# Reading a nanobody's interface with a DUF4160 protein

The starting design is a nanobody whose three binding loops, CDR1 to CDR3, sit against a DUF4160 domain-containing protein from the Bacteroidota/Chlorobiota group.

Starting nanobody: EVQLVESGGGLVQPGGSLRLSCAASGFTFRLFGMSWVRQAPGKGLEWIGRIRSSGSTDYNPSLQSLVTISRDNSKNTLYLQMNSLRAEDTATYYCARNLTRGLKGGRYWGQGTTVTVSS

Target: MPTILLILGWRLFFYANEGNEPIHIHARKAEMECKYWLDTDTFDVKEAFTSNMNQQSKKEIKKIIYEHFDYIVSEWSKFFKK

In silico complex, binder last:
Amino acid sequence: MPTILLILGWRLFFYANEGNEPIHIHARKAEMECKYWLDTDTFDVKEAFTSNMNQQSKKEIKKIIYEHFDYIVSEWSKFFKK
Amino acid sequence: EVQLVESGGGLVQPGGSLRLSCAASGFTFRLFGMSWVRQAPGKGLEWIGRIRSSGSTDYNPSLQSLVTISRDNSKNTLYLQMNSLRAEDTATYYCARNLTRGLKGGRYWGQGTTVTVSS
């Protein structure tokens, strides 16, 4: 599980076995965990799942993903060789 | 940093054809959807169409018989082929990243290239 970004207590990472999925990112902070889809055709960040998160924490992680959108896509492409 | 630079505009006679190019840099071009939009003098923006990262396209129904959008991922270049041009096609033509038909999502735009159709 390589960490690609550590910011504001959030760890953003990939699972090695998810190479056949659309562009995505996992994130964890304390007991909170989530997965989001990055739609590079529309510039959209869509929830796949969230756990132990409230509206404020969802807004926080989505803001981080949007701010680092191109970086996350680039790292996804490198990691999964796509 | 993301940059989009259009080229290929100019003066063309009615009935003529023109191919516009959009050179892209600063992002992984092959993974992103790209769009063309135009603005005639004194008019609002008119979405022309898009090409997805997959290569599939969507067009404004009013323009689809006149235009073809393509991409060359090896050259990081987006193209707009226009045929049977008329005076009403006079406009500034822009490429944009991620712009959908509702004119949503376009964070990055080029400066535009001007096409003038005149007899």
């Amino acid at each position: 599980m390589p960490t690609i970004l550590l910011i504001l207590g959030w760890r953003l990472f990939f699972y090695a076995n998810e190479g056949n999925e659309p562009i995505h990112i996992h994130a964890r902070k304390a007991e909170m965990e989530c997965k989001y889809w990055l739609d590079t055709d529309t510039f959209d960040v869509k929830e796949a799942f969230t756990s132990n998160m409230n509206q404020q924490s969802k807004k926080e992680i989505k803001k981080i993903i949007y701010e680092h959108f191109d970086y996350i896509v680039s790292e996804w492409s490198k990691f999964f060789k796509k | 940093e993301v940059q989009l630079v259009e080229s290929g505009g100019g003066l063309v006679q009615p009935g003529g054809s023109l191919r516009l190019s959009c050179a892209a840099s600063g992002f992984t071009f092959r993974l992103f959807g790209m769009s063309w939009v135009r603005q005639a003098p004194g008019k609002g923006l008119e979405w022309i169409g898009r090409i997805r990262s997959s290569g599939s396209t969507d067009y404004n129904p009013s323009l689809q018989s006149l235009v073809t959008i393509s991409r060359d991922n090896s050259k990081n270049t987006l193209y707009l082929q226009m045929n049977s041009l008329r005076a009403e096609d006079t406009a500034t033509y822009y490429c944009a990243r991620n712009l959908t038909r509702g004119l949503k999502g376009g964070r990055y735009w080029g400066q535009g290239t001007t096409v003038t159709v005149s007899s």

Numbering is sequential along each chain and follows no antibody scheme. All three CDRs meet the target's Thr40–Phe43 segment, a loop running into a strand. CDR1 and CDR3 also reach the target helix bearing Phe69, Asp70, Val73 and Ser77.

Every structure and binding change here comes from a computational model, not from measurement. Each variant is built from and compared with the incumbent, the best design so far. Mutated residues belong to the nanobody, and their contact partners to the target.

## The target's loop and neighboring helix

What does Phe32Val/Thr100His do, given that Phe32 rests against Thr40, Phe69 and Val73, and Thr100 against Thr42?

Predicted affinity decreases. Val32 only grazes Thr40 and Asp41, His100 only grazes Phe43 and Tyr66, and the pose shifts. Losing the phenyl ring is a plausible cause, although either mutation could contribute.

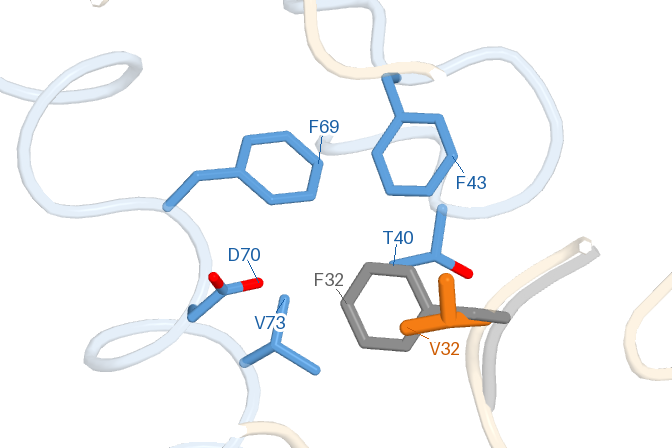
Phe32Val, with the old side chain gray, the new one orange, and target residues including Thr40, Phe69 and Val73 blue. Throughout, dashed lines are the polar contacts of just the one model drawn; some don't hold up in repeat predictions, and the text doesn't count them.

Ser53 in CDR2 hydrogen-bonds to Asp41 through backbone and side chain. How does Ser53Lys fare?

It is predicted to bind better and becomes the incumbent. Lys53 keeps the backbone bond, forms a salt bridge with Asp41 and hydrogen-bonds to Thr40. Its positive charge probably suits this acidic spot.

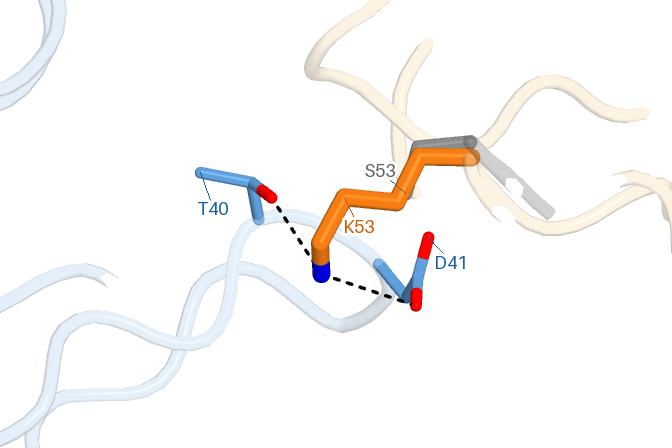
Ser53Lys beside target Thr40 and Asp41.

Phe32 lies between the target's loop and helix, while Asn98 in CDR3 bonds to the Thr40 backbone and touches Phe43. What follows from Phe32Tyr/Asn98Glu?

The variant is predicted to bind worse. Tyr32 keeps the ring's contacts, adding Phe43 and a hydrogen bond to Asp70, but Glu98 loses the Thr40 bond. A buried hydroxyl or an acid near the target's aspartates could be responsible.

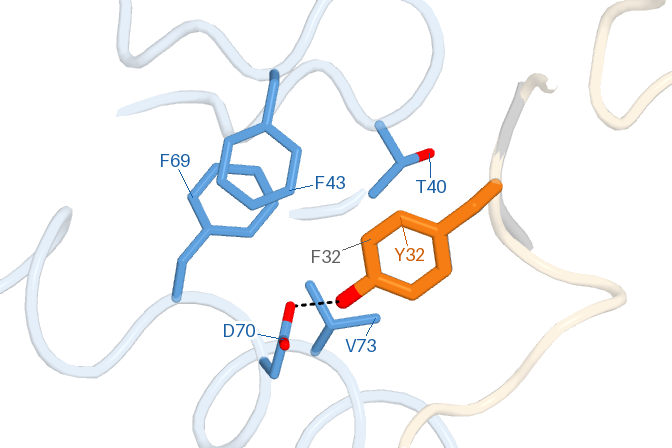
Phe32Tyr among target Thr40, Phe43, Phe69, Asp70 and Val73.

What about Phe32Trp/Gly105Asn, which changes the same ring and a CDR3 glycine that skims Thr42 and Phe43?

Predicted affinity increases, and both mutations carry forward. Trp32 adds Asp70 to the ring's contacts, while Asn105 bonds to the Thr42 backbone and leans on Phe43. The added contact may outweigh a lost hydrogen bond from nanobody Arg30 to Ser77.

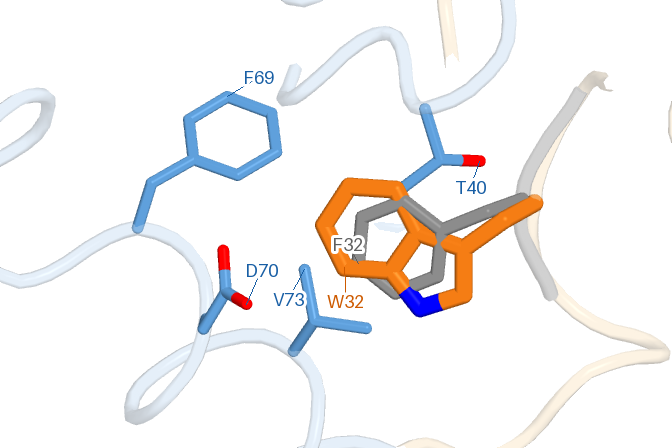
Phe32Trp with target Thr40, Phe69, Asp70 and Val73.

## CDR3 along the loop and strand

Thr28 has no steady partner, whereas Asn98 bonds to the backbone of Thr40 and Asp41 and touches Phe43. How does Thr28Ile/Asn98Ser compare?

It is predicted to bind better and takes over as incumbent. Ile28 brushes Ser74 and Ser77. Ser98 retains the Thr40 bond and nestles against Thr42 and Phe43. A smaller polar residue may fit better here, though Ile28 could also contribute.

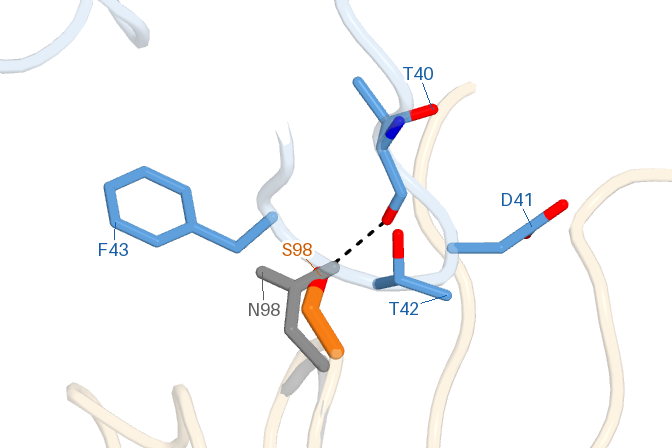
Asn98Ser along target Thr40 to Phe43.

Arg30 bonds to the backbone of Lys82, and Ser98 to that of Thr40. What happens with Arg30Lys/Ser98Lys?

Predicted affinity decreases sharply. Neither lysine keeps its predecessor's bond, and nanobody Asn105 loses its hold on Thr42 and Phe43. Lys98 still touches those residues, so its length may displace neighboring parts of CDR3, but the mutations' effects cannot be separated.

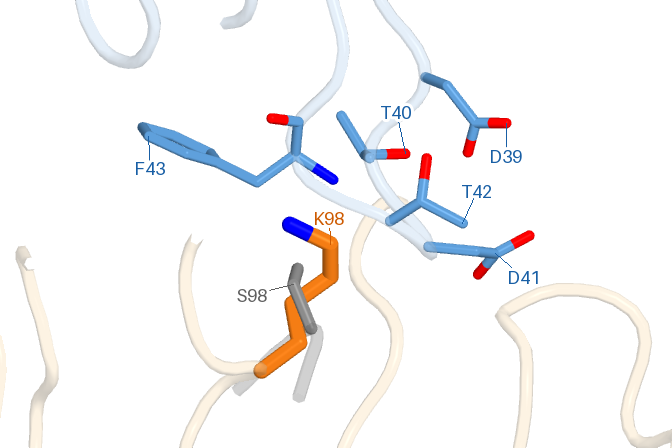
Ser98Lys along target Asp39 to Phe43.

Asn105 bonds to the Thr42 backbone and lies against Phe43. What is the effect of Asn105Ser?

Predicted affinity is essentially unchanged, so the incumbent stays. Serine makes the same contacts, suggesting that a hydroxyl can stand in for the amide.

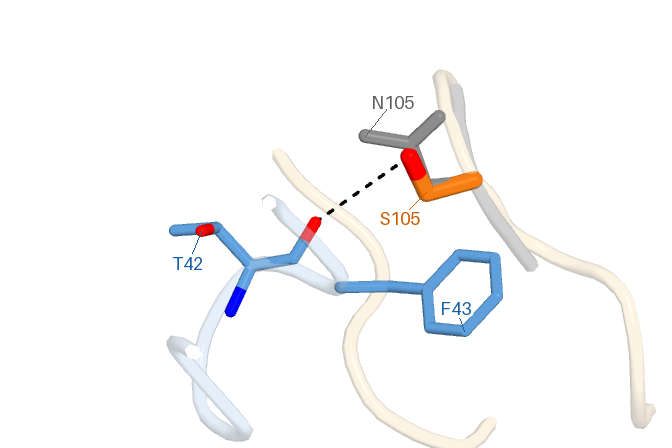
Asn105Ser beside target Thr42 and Phe43.

## CDR1 and its surroundings

Leu31 bonds to Thr40 through its own backbone, while Ser98 bonds to Thr40 and touches Thr42 and Phe43. Where does Leu31Gln/Ser98Gly lead?

The variant is predicted to bind far worse. Gln31 adds a bond to the Lys82 backbone, but Gly98 makes only faint contact, and nanobody Lys53 loses its salt bridge and Thr40 bond. A looser grip on the target loop is the likely cost.

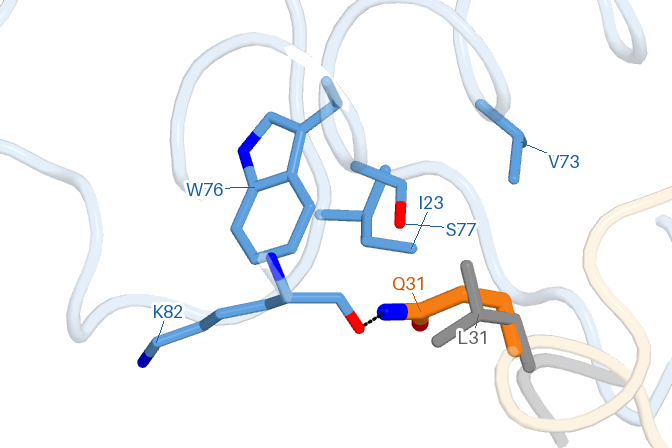
Leu31Gln near target Ile23, Val73, Trp76, Ser77 and Lys82.

The backbone of Gly33 hydrogen-bonds to Asp41 and to the Thr40 backbone. What does Gly33Lys do?

Predicted affinity decreases greatly, and the model cannot place the nanobody reliably. There are no contacts to interpret, but such a close backbone approach probably leaves no room for lysine.

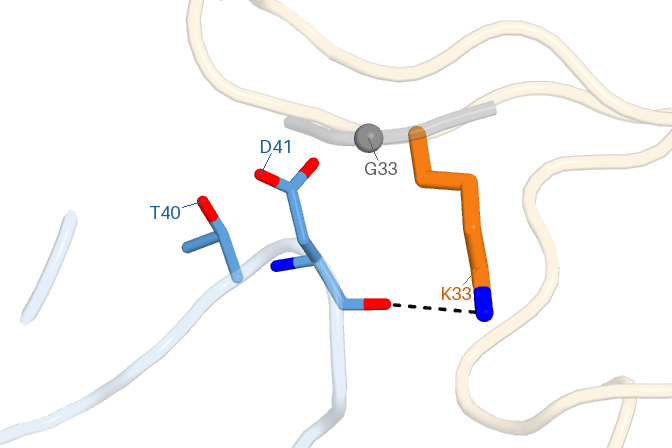
Gly33Lys with target Thr40 and Asp41.

Trp32 covers Thr40, Phe69, Asp70 and Val73. How does Trp32Thr fare?

It is predicted to bind much worse. Thr32 only skims Thr40 and Asp41, and nanobody Asn105 loses its contacts too. Threonine seems too short to span the gap between the target's loop and helix.

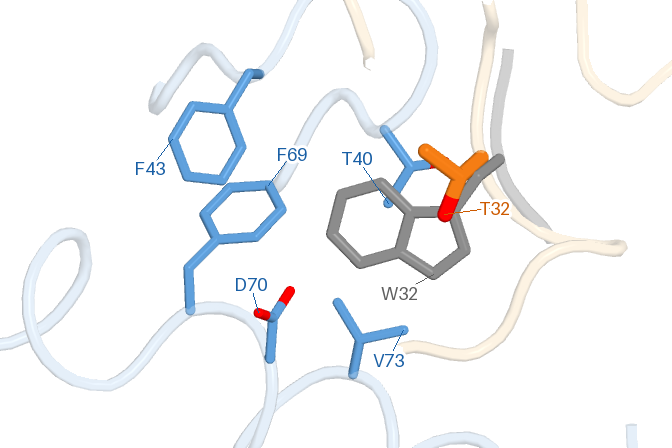
Trp32Thr among target Thr40, Phe43, Phe69, Asp70 and Val73.

What happens when Gly33Thr replaces the glycine whose backbone holds Thr40 and Asp41?

Predicted affinity decreases. Thr33 keeps the Thr40 backbone bond and bonds to Asp41, which gains salt bridges with nanobody Arg50 and Arg52. However, nanobody Lys53 loses its bonds to Thr40 and Asp41. The added side chain apparently forces a less favorable arrangement around the aspartate.

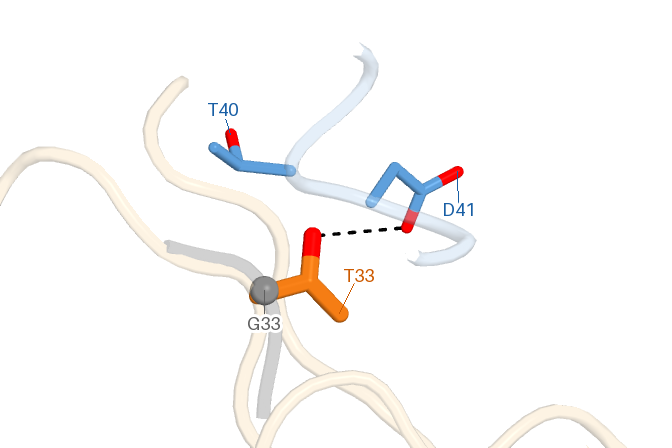
Gly33Thr beside target Thr40 and Asp41.

Trp32Phe restores the starting residue where tryptophan meets Thr40, Phe69, Asp70 and Val73. What is the result?

The variant is predicted to bind about equally well, and Trp32 stays. Phenylalanine gives up only Asp70, so either ring seems sufficient. This hints that Gly105Asn mattered in the earlier gain, although the background has since changed.

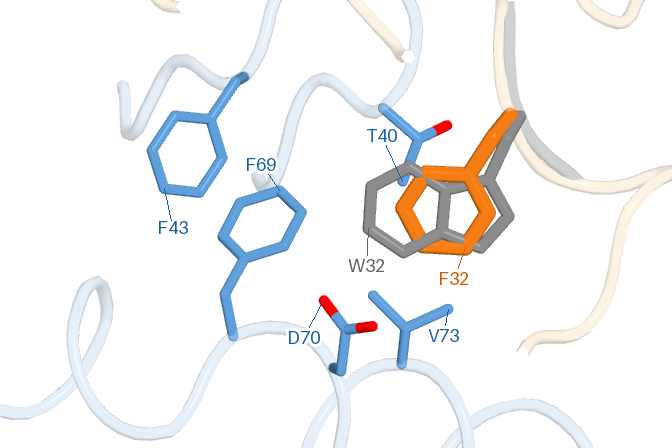
Trp32Phe among target Thr40, Phe43, Phe69, Asp70 and Val73.

Ile28 lightly touches Ser74 and Ser77, and Gly33 bonds to Thr40 and Asp41. How does Ile28Leu/Gly33Ser compare?

It is predicted to bind far worse. Leu28 sits much as isoleucine does, whereas Ser33 engages Asp41 but loses the backbone pairing with Thr40. That loss is the likelier cause, in keeping with the other replacements of Gly33, though Leu28 is not tested alone.

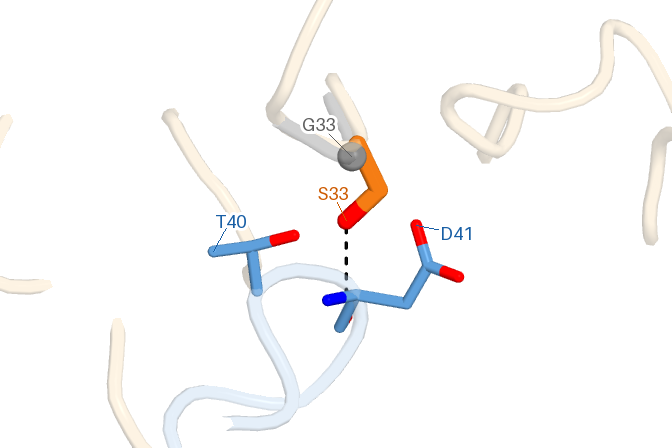
Gly33Ser beside target Thr40 and Asp41.

## Around the target's Phe43 and Phe69

Arg52 lies against Asp41, while Asn105 bonds to the Thr42 backbone and touches Phe43. What does Arg52Lys/Asn105Gln change?

Predicted affinity holds roughly steady, and the incumbent remains. Lys52 still meets Asp41, and Gln105 keeps Phe43 without the Thr42 bond, which therefore appears dispensable.

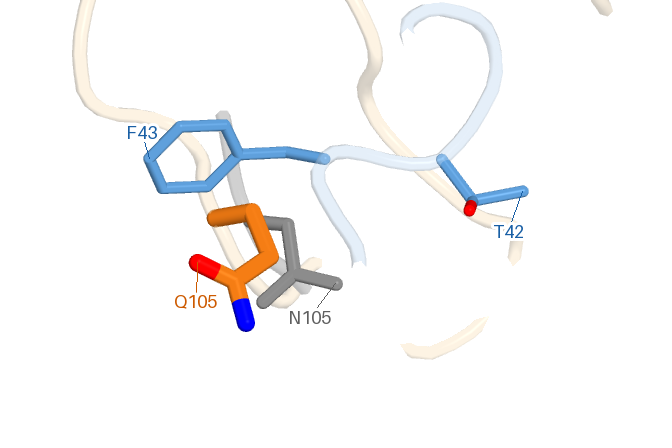
Asn105Gln beside target Thr42 and Phe43.

Trp32 spans Thr40 and the helix, while Ser98 bonds to Thr40 beside Thr42 and Phe43. What comes of Trp32Leu/Ser98Tyr?

Predicted affinity decreases steeply. Leu32 hardly reaches the target, while Tyr98 contacts Thr40, Phe43 and Phe69 and bonds to Asp70. Nanobody Thr100 and Asn105 lose their contacts. A ring supplied from CDR3 apparently cannot replace the original arrangement.

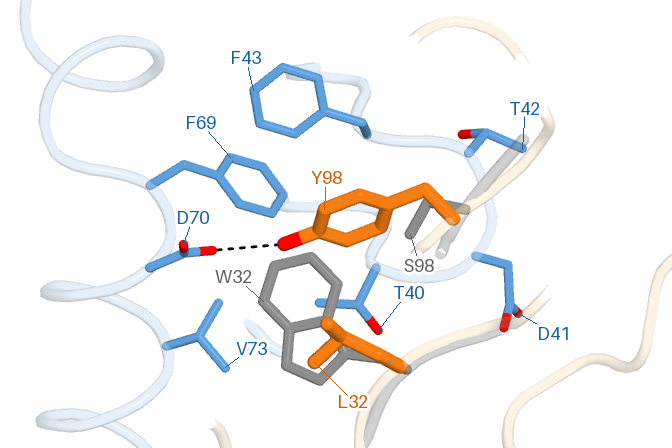
Trp32Leu/Ser98Tyr with target Thr40 to Phe43, Phe69, Asp70 and Val73.

With Trp32 against Thr40 and the helix, and Asn105 against Thr42 and Phe43, how does Trp32Phe/Asn105Arg fare?

It is predicted to bind about as well and is not adopted. Phe32 retains Thr40, Phe69 and Val73. Arg105 drops the Thr42 bond but lies along Phe43 and Asp44. Keeping a ring at 32 and Phe43 contact at 105 may be enough.

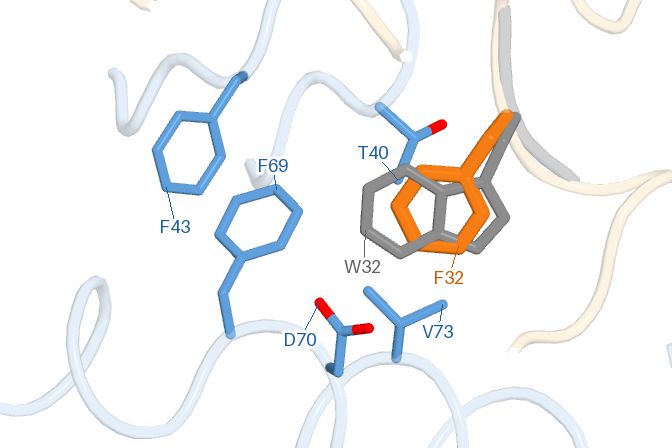
Trp32Phe with target Thr40, Phe43, Phe69, Asp70 and Val73.

What if Trp32Met puts a flexible hydrophobic chain where the ring meets Thr40, Phe69, Asp70 and Val73?

Predicted affinity decreases. Met32 touches Thr40, Phe43 and Phe69 but misses Asp70 and Val73. The penalty is milder than with threonine, suggesting that methionine fills part of a space better suited to a broad ring.

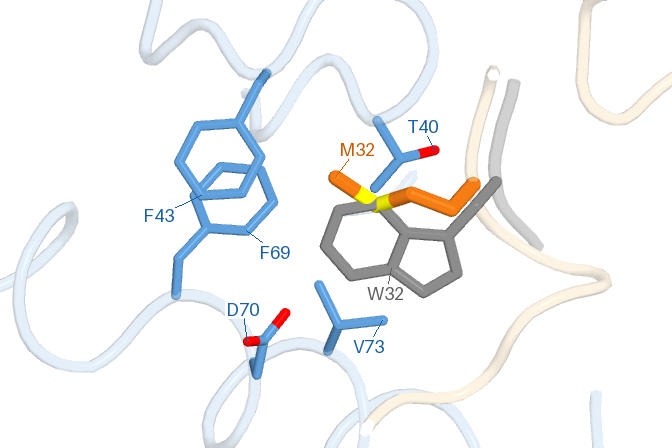
Trp32Met among target Thr40, Phe43, Phe69, Asp70 and Val73.

## Toward the target's C-terminus

Ile28 brushes Ser74 and Ser77, and Leu31 holds Thr40 through its backbone. What does Ile28Val/Leu31Phe do?

The variant is predicted to bind far worse. Val28 still grazes Ser77, while Phe31 keeps the backbone bond and adds contact with Ile23, Val73, Ser77 and Lys82. These contacts do not explain the decline.

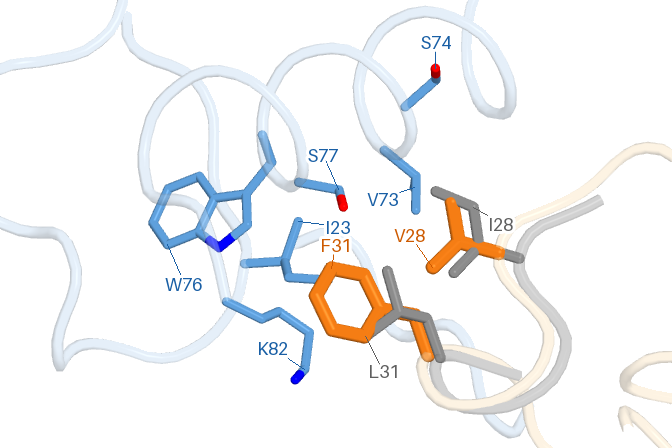
Ile28Val/Leu31Phe near target Ile23, Val73, Ser74, Trp76, Ser77 and Lys82.

Leu31 and Lys53 each bond to Thr40, and Lys53 also pairs with Asp41. How does Leu31Gln/Lys53Trp compare?

Predicted affinity decreases sharply. Gln31 adds bonds to Ser77 and the Lys82 backbone, but Trp53 retains only its backbone bond to Asp41. Losing the salt bridge probably hurts, although glutamine may carry its own cost.

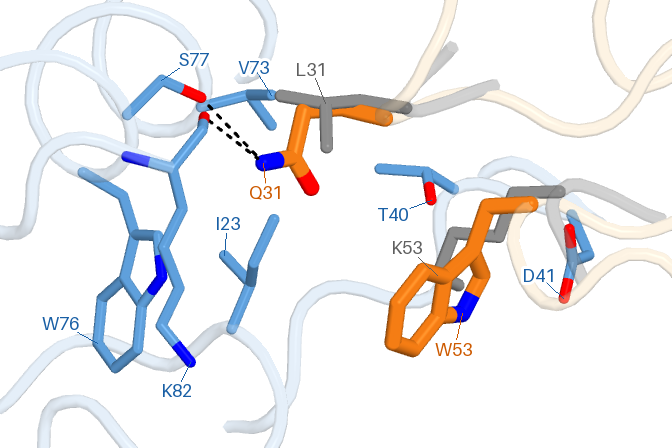
Leu31Gln/Lys53Trp with target residues including Thr40, Asp41, Ser77 and Lys82.

## The whole interface

The best design is Thr28Ile/Phe32Trp/Ser53Lys/Asn98Ser/Gly105Asn. It is predicted to bind far better than the start, with a confidently modelled interface.

Final nanobody: EVQLVESGGGLVQPGGSLRLSCAASGFIFRLWGMSWVRQAPGKGLEWIGRIRKSGSTDYNPSLQSLVTISRDNSKNTLYLQMNSLRAEDTATYYCARSLTRGLKNGRYWGQGTTVTVSS

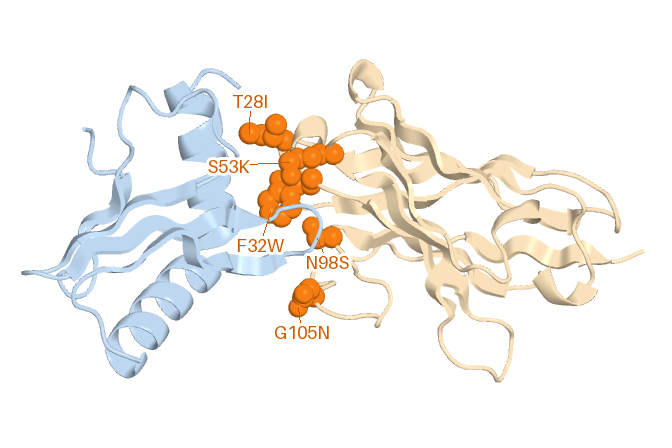
The final complex, with the target pale blue, the nanobody pale orange and side chains that differ from the start as orange spheres.

The predictions favor a binder that grips the target's Thr40–Phe43 segment while setting an aromatic ring against target Phe69 and Val73. On the nanobody, that means tryptophan or phenylalanine at 32, glycine at 33 for close backbone pairing, and lysine at 53 to meet target Asp41. A small polar residue appears to suit 98, although serine's gain comes together with Ile28. Position 105 accepts varied polar side chains that reach target Phe43. Nanobody Arg97 supports this core through a salt bridge with target Asp70, and Arg30 bonds to the backbone of target Lys82.

The predictions argue against smaller nonaromatic residues at 32 and against any side chain at 33. Less certainly, because the evidence comes from paired mutations, they also disfavor glycine or long, bulky residues at 98, and replacing Leu31, even when the replacement makes extra contacts.